# Nanobody variants against a Clostridium perfringens head-tail connector protein

The target was the head-tail connector protein from Clostridium perfringens.

Target sequence: MKVSSIDVPFVAQYLNLIIEEDEEYEEEMSMLEVELEAYISAAKSYLINYSGLTEEQIDEMEFMVFPTLLLIADMYENKSMEGFKHHNRTFDSFVRQAKEFVF

Starting nanobody, numbered sequentially along the chain: QVQLVESGGGSVQAGGSLRLSCAASGSTSSLKVRGWFRQAPGKEREGVAALYLSSGNAYYADSVKGRFTVSLDNAKNTVYLQMNSLKPEDTALYYCAASERALIRYNEPREYKYWGQGTQVTVSA

Here is the predicted structure of the unmutated complex.
């Protein structure tokens, strides 16, 4: 799986999100989709800016899916697109490994 | 509005192959998921496969995994269902469907807004 293949249904499954089938179901699903799309886009932009790698270079390294999912999970938990508020050792380790493959 | 038209159905003996096509026309840029469903006589409509257009991710029912493959030709706005190693229990009316939402359960008919008229697939023993 590549970073470019991360999509809304995959993220919803990864986060184990459950939406009740009540009268608000369609509205709740539509709102959640918009929210997750924003986090996916923000996480990809954050990763590119933080690593200095291109989207194509990131896609060449399938292990980069993990730090991208870590970002998305953090954004969802905090309801924020600013990325990690504190250093994340696991995330930094993945980015360091990625730079060793390219640079 | 989106219009979906299935083609490629027919009769085949067990072990054979068929390729179904689903051509989409109209406001197709709004579509995010293209799905395939089937309904055998006396049974409920069941999800077969779905293709999430932005990611290229595909999902399959357990009963067809490894035998069926869904794909897209963007230039023709056409989704295909390649059906290999066909069995008599694959006999059904096959429908293509499409959703403007990505966050859906791929195998739930109510989540799809647009539907084709269906194409018959008959697999004889």
């Amino acid at each position: 799986m590549k970073v470019s293949s991360i999509d809304v249904p995959f993220v919803a499954q990864y986060l184990n999100l459950i939406i009740e089938e009540d009268e608000e179901y369609e509205e709740e699903m539509s709102m959640l989709e918009v929210e997750l799309e924003a986090y996916i886009s923000a996480a990809k932009s954050y990763l590119i800016n933080y690593s200095g790698l291109t989207e194509e270079q990131i896609d060449e390294m399938e292990f980069m899916v993990f730090p991208t999912l870590l970002l998305i999970a953090d954004m969802y938990e905090n309801k924020s697109m600013e990325g990690f508020k504190h250093h994340n050792r696991t995330f930094d380790s993945f980015v360091r490994q990625a730079k060793e493959f390219v640079f | 509005q989106v219009q979906l038209v299935e083609s490629g159905g027919g009769s085949v003996q067990a072990g054979g192959s068929l390729r179904l096509s689903c051509a989409a026309s109209g406001s197709t840029s709004s579509l995010k998921v293209r799905g395939w469903f089937r309904q055998a006589p006396g049974k409920e409509r069941e999800g077969v496969a779905a293709l999430y257009l932005s990611s290229g991710n595909a999902y399959y029912a357990d009963s067809v995994k490894g035998r069926f493959t869904v794909s897209l030709d963007n230039a023709k706005n056409t989704v295909y269902l390649q059906m290999n190693s066909l069995k008599p229990e694959d006999t059904a009316l096959y429908y293509c469907a499409a959703s403007e939402r990505a966050l859906i359960r791929y195998n739930e008919p109510r989540e799809y807004k647009y539907w084709g008229q269906g194409t018959q697939v008959t697999v004889s023993a």

Every structure and outcome here is a computational prediction, and none has been tested in the lab.

## The CDR3 loop and the helix around Glu33

The first variant was I104L, in the nanobody's CDR3 loop, where Ile104 had no consistent contact with the target. Predicted affinity rose. The new leucine only grazed the target's Met29, while the binder's Arg101 began to pack against that same methionine. Leucine branches farther from the backbone than isoleucine, which may have let the loop settle more comfortably. I104L became part of the parent sequence, the best design so far and the basis for the next comparison.

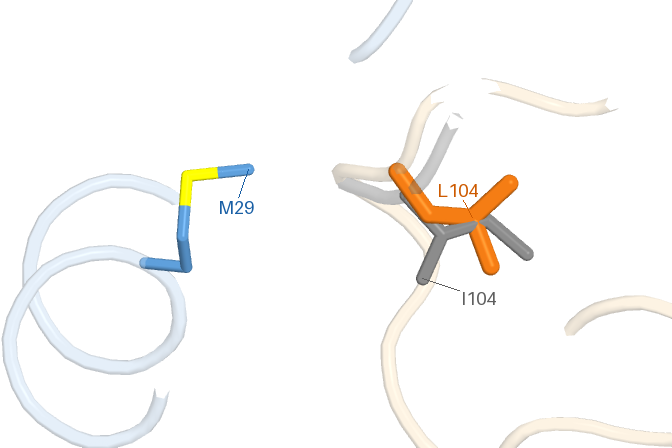
I104L near the target's Met29, with the old side chain in gray, the new one in orange and target residues in blue. Only one of the repeated predictions is pictured each time, with dashes for its possible hydrogen bonds; the text follows the consensus of the predictions, so the two can differ.

Next door, L103N replaced a leucine that packed against the target's Val8, Met29, Leu32 and Glu33, and whose backbone hydrogen-bonded to Glu33. Predicted affinity fell sharply. The nanobody adopted a different pose, with Asn103 resting only on Leu32. A polar amide was probably a poor substitute in this largely hydrophobic patch, and the leucine stayed.

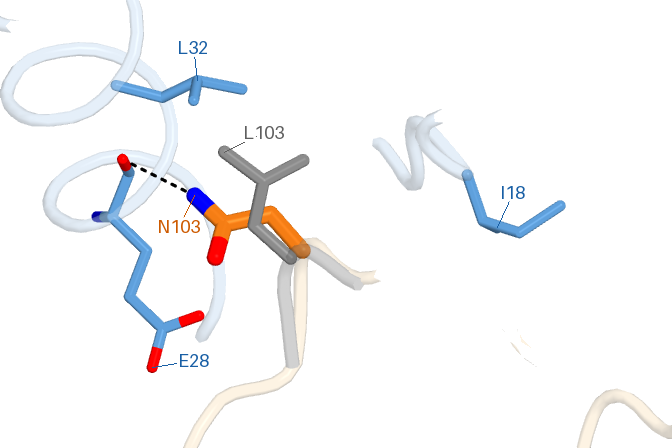
L103N with the target's Ile18, Glu28 and Leu32, the old binder overlaid on the new pose.

Farther along CDR3, E111Y replaced a glutamate that leaned on the target's Tyr25 and hydrogen-bonded to it. This variant showed a rise in predicted affinity. The pose shifted, and Tyr111 packed against the target's Glu26 and Met29. The binder's Tyr59 now reached Asp7 and Pro9, while its Lys32 packed on Glu37 but lost a salt bridge to Glu33. The binder's Arg101 also left Met29, and Ala102 lost its backbone hydrogen bond to Glu33.

The gain plausibly came from trading a negative charge beside an acidic surface for a ring that could pack there. E111Y joined I104L in the parent sequence.

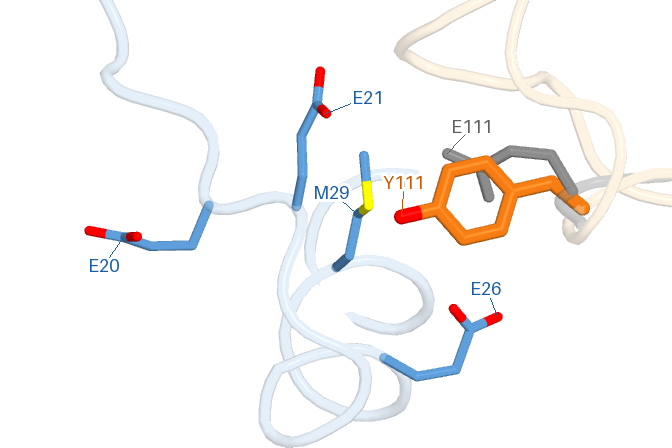
E111Y with the target's Glu20, Glu21, Glu26 and Met29, the old binder overlaid on the new pose.

L103N was then tried in this new parent, where Leu103 only brushed the target's Val8, Pro9 and Glu33. Predicted affinity dropped. Asparagine made the same faint contacts, but the binder's Lys32, Arg105 and Tyr111 lost their packing on Glu37, Glu21 and Glu26, respectively. Those scattered losses suggested that the leucine helped hold the loop in position.

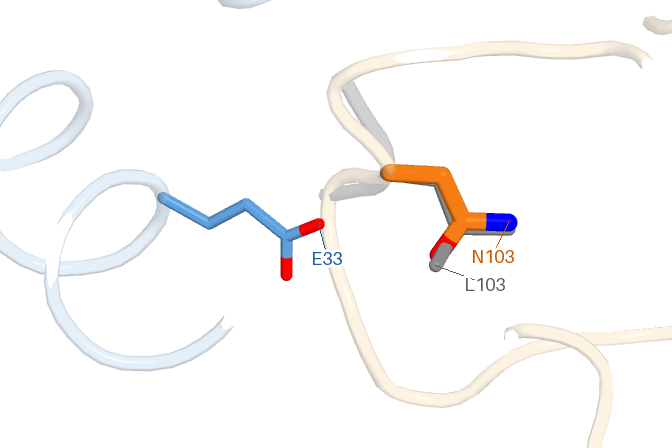
L103N beside the target's Glu33.

R101P replaced a CDR3 arginine that formed salt bridges with the target's Glu26 and Glu33 and packed on Ser30. A large fall in predicted affinity followed. Proline found no lasting contact, and the neighbouring Ala102 lost its packing on the target's Glu37. Removing a positive charge from between these glutamates was the likely cause, though proline may also have distorted the backbone.

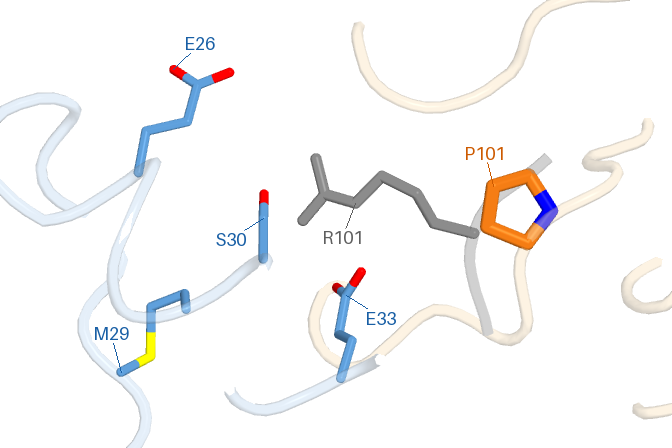
R101P with the target's Glu26, Met29, Ser30 and Glu33.

L103S put a small polar residue in place of the leucine lying lightly against the target's Val8, Pro9 and Glu33. Predicted affinity fell steeply. Ser103 did hydrogen-bond to Glu33, and the binder's Arg101, Arg105 and Tyr106 picked up contacts. However, its Ala102 came away from Val8 and Glu37, and its Lys32 stopped packing on Glu37. The new interactions apparently could not make up for a rearranged loop.

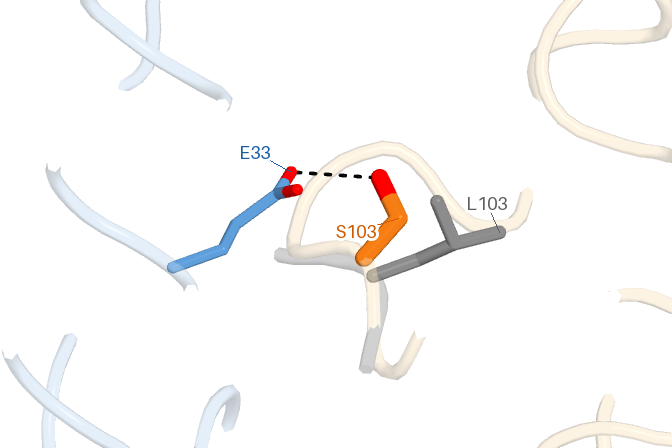
L103S beside the target's Glu33.

L103K gave the same lightly touching position a long, positively charged side chain. The variant had much lower predicted affinity. Lys103 formed salt bridges with the target's Glu26 and Glu33 and a hydrogen bond to Ser30, and further hydrogen bonds appeared elsewhere. But the binder's Arg101 lost its bridge to Glu33, and its Lys32 lost hold of Glu37. The lysine may have competed for partners that were already engaged, besides giving up whatever support leucine lent the loop. The parent kept Leu103.

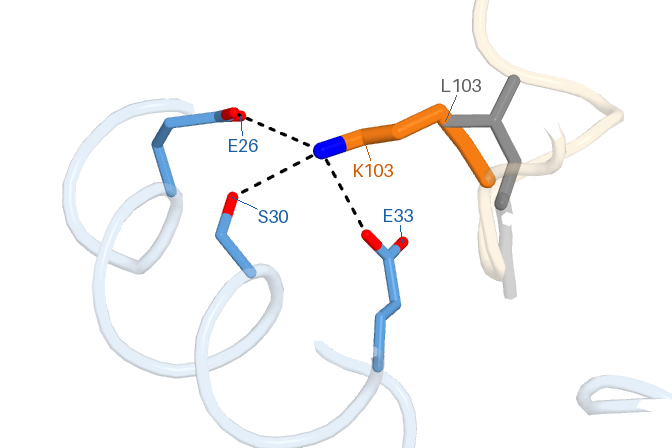
L103K with the target's Glu26, Ser30 and Glu33.

## CDR2 and the target's N-terminal stretch

In CDR2, S55N replaced a serine that packed against the target's Ser5 and Asp7 and hydrogen-bonded to Asp7. Predicted affinity went down. Asn55 still packed on Ser5 and bonded to its backbone, but no longer engaged Asp7. Serine's short reach seemed better matched to that carboxylate.

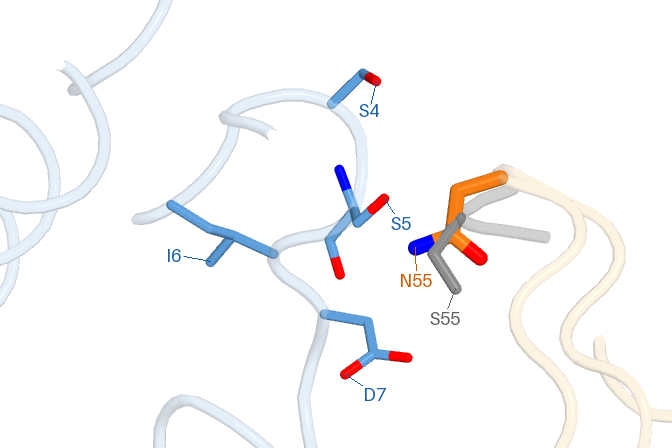
S55N with the target's Ser4, Ser5, Ile6 and Asp7.

S55D replaced the same serine, hydrogen-bond partner of the target's Asp7, with aspartate. Here predicted affinity fell a long way. No reliable pose emerged, so the new contacts could not be read. A reasonable guess was that aspartate shared asparagine's size problem and added repulsion from Asp7. Ser55 was retained.

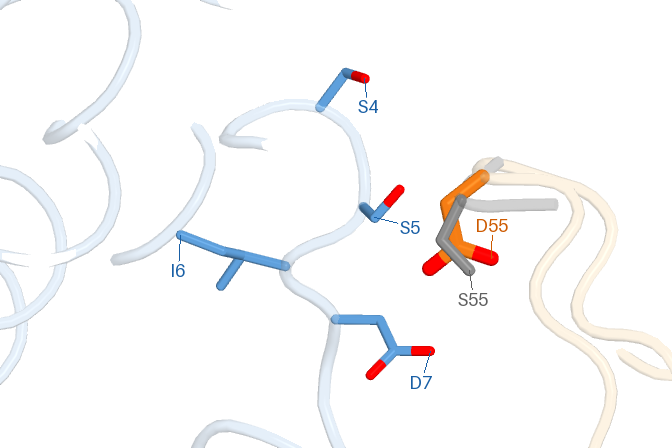
S55D with the target's Ser4, Ser5, Ile6 and Asp7.

Y59N removed a CDR2 tyrosine that hydrogen-bonded to the target's Asp7 and rested on Pro9. Predicted affinity was essentially unchanged. Asn59 had no persistent contact, and the binder's Leu104 lost its packing on Met29. The tyrosine's interactions evidently added little, and with no gain the parent sequence stayed as it was.

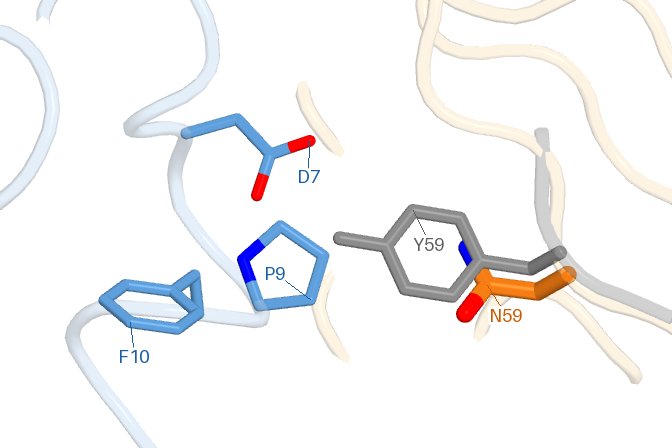
Y59N with the target's Asp7, Pro9 and Phe10.

## The surface around Val8 and Pro9

L104T returned to CDR3. In the current pose, Leu104 occupied much of the patch once held by Leu103, packing against the target's Val8, Ile19, Met29, Leu32 and Glu33, with a backbone hydrogen bond to Glu33. The replacement lowered predicted affinity drastically, and the complex could not be modelled with confidence. Threonine was probably too short and polar to fill the patch. Like the original isoleucine, it also branches next to the backbone, which may not suit this position. Leu104 remained.

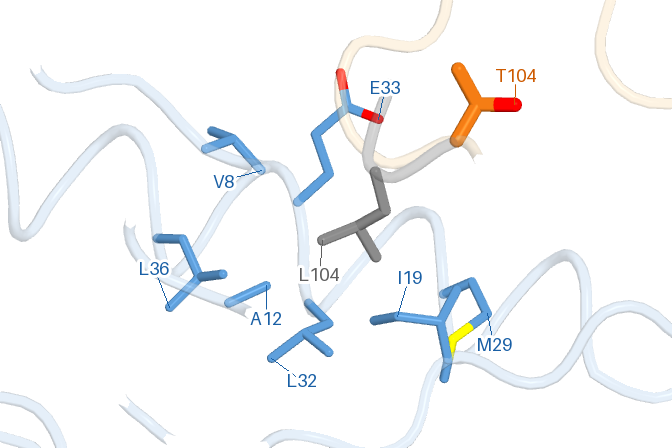
L104T with the target's Val8, Ala12, Ile19, Met29, Leu32, Glu33 and Leu36.

Y52D replaced a CDR2 tyrosine that lay against the target's Pro9. Predicted affinity plunged, again without a trustworthy pose. Aromatic rings pack well on proline, and aspartate would have removed that surface while bringing negative charge near the target's Asp7. Either effect could have been responsible, and the tyrosine was kept.

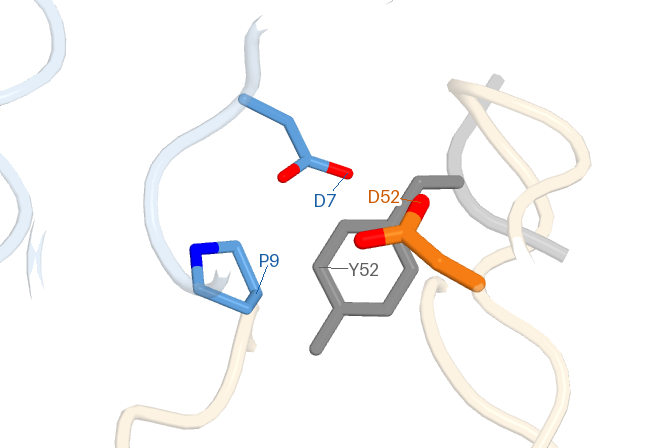
Y52D with the target's Asp7 and Pro9.

## The acidic surface around Glu26

Y111D put aspartate in place of the CDR3 tyrosine packed against the target's Glu26 and Met29. Predicted affinity declined. Asp111 packed on the target's Tyr25 and hydrogen-bonded to it, as the original glutamate had, with its charge close to that of Glu26. The contacts of the binder's Lys32, Tyr59, Arg101 and Ala102 also reverted to their earlier pattern. Both acids thus gave a similar, less favoured arrangement, supporting the idea that a neutral ring suited this spot. Tyr111 stayed.

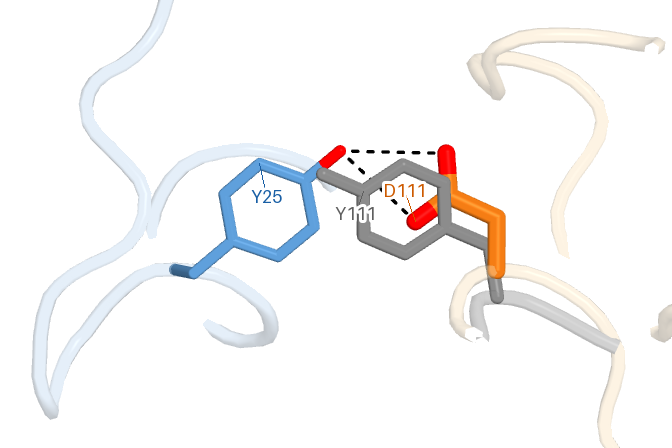
Y111D with the target's Tyr25, the old binder overlaid on the new pose.

R110L replaced the adjacent arginine, which hydrogen-bonded to the backbone of the target's Glu21. Predicted affinity held about level. Leu110 packed on the target's Glu23, while the binder's Arg101 gained packing on Glu33 and its Tyr111 bonded to the backbone of Glu20. These gains may have offset the lost bond. The replacement was not carried forward.

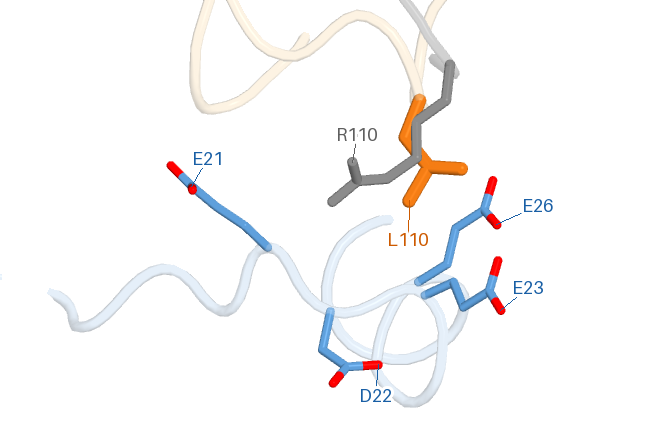
R110L with the target's Glu21, Asp22, Glu23 and Glu26.

R101Y offered an aromatic ring in place of the arginine that bridged the target's Glu26 and Glu33 and touched Ser30. The result was a major drop in predicted affinity. Tyr101 packed on the target's Val34 instead, while the binder's Arg110 gained packing on Tyr25 and its Arg105 lost packing on Glu21. Tyrosine and proline differ greatly in shape, yet both were costly, pointing to the lost salt bridges as the common cause. The parent retained Arg101.

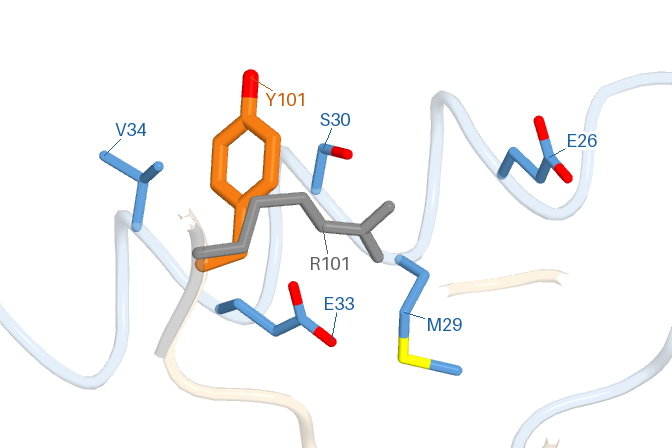
R101Y with the target's Glu26, Met29, Ser30, Glu33 and Val34.

## Two side chains near Pro9

Y59R revisited the CDR2 tyrosine that touched the target's Pro9 and hydrogen-bonded to Asp7. Predicted affinity rose with this replacement. Arg59 packed on Pro9 but made no steady bond to Asp7, so the contacts alone did not explain the gain. Since neutral tyrosine and asparagine had performed alike, longer-range attraction to the acidic target was a plausible reason. Y59R entered the parent sequence.

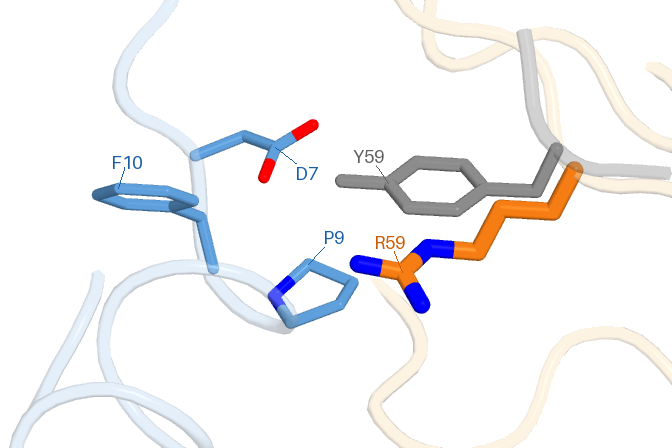
Y59R with the target's Asp7, Pro9 and Phe10.

With Arg59 in place, L103N replaced a leucine that just skimmed the target's Pro9 and Glu33. Predicted affinity fell. Asn103 skimmed the same residues, and the binder's Arg59 even gained a salt bridge to Asp7. The contacts did not account for the loss, although a role for leucine in shaping the loop remained possible. The replacement was dropped.

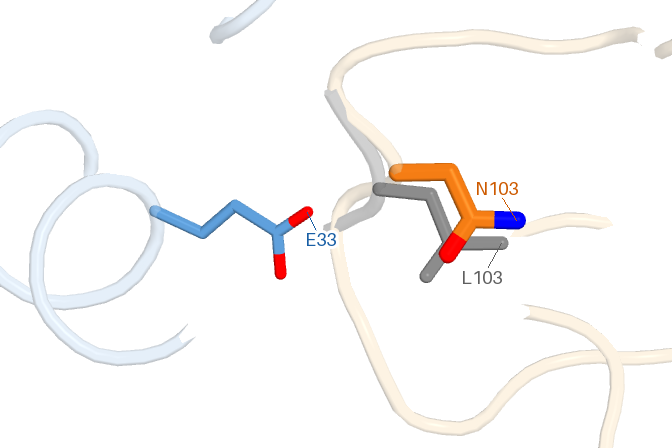
L103N beside the target's Glu33.

## The resulting interface

The best design overall was I104L+E111Y+Y59R. Its predicted affinity was far above that of the starting nanobody, and its interface was modelled with confidence.

Final sequence: QVQLVESGGGSVQAGGSLRLSCAASGSTSSLKVRGWFRQAPGKEREGVAALYLSSGNARYADSVKGRFTVSLDNAKNTVYLQMNSLKPEDTALYYCAASERALLRYNEPRYYKYWGQGTQVTVSA

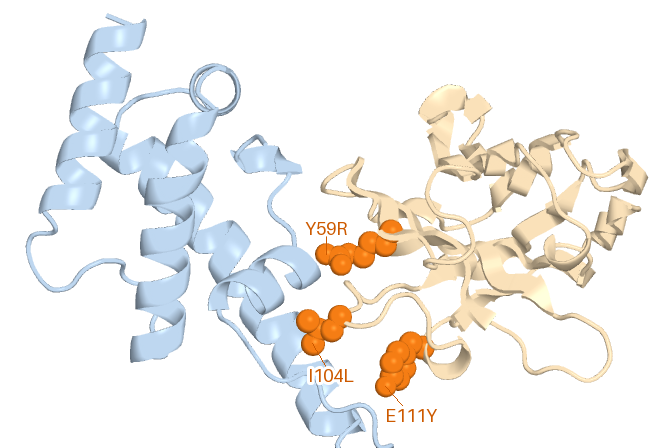
The final complex, with the target in pale blue, the binder in pale orange and the side chains changed from the start as orange spheres.

The predictions favoured a hydrophobic anchor flanked by well-placed positive charges. The binder's Leu104 supplied the anchor against the target's Val8, Ile19, Leu32 and Glu33. Arg101 bridged the target's Glu26 and Glu33, while position 111 did best with a neutral aromatic ring against Glu26. Leucine was preferred at 103 despite its slight contact, whereas 110 tolerated either arginine or leucine.

In CDR2, the predictions favoured tyrosine at 52 and arginine at 59, both against the target's Pro9, and a small serine at 55 to hydrogen-bond with Asp7. The binder's Lys32, Asn57, Ala102 and Arg105 also made contacts, but their preferences were not tested.

The replacements to avoid, by these predictions, were acidic residues at 52, 55 and 111, polar ones at 103 and 104, and loss of the arginine at 101. Even on this acidic target, added positive charge was favoured only in the right place: it raised predicted affinity at 59 but lowered it sharply at 103, where existing salt bridges gave way.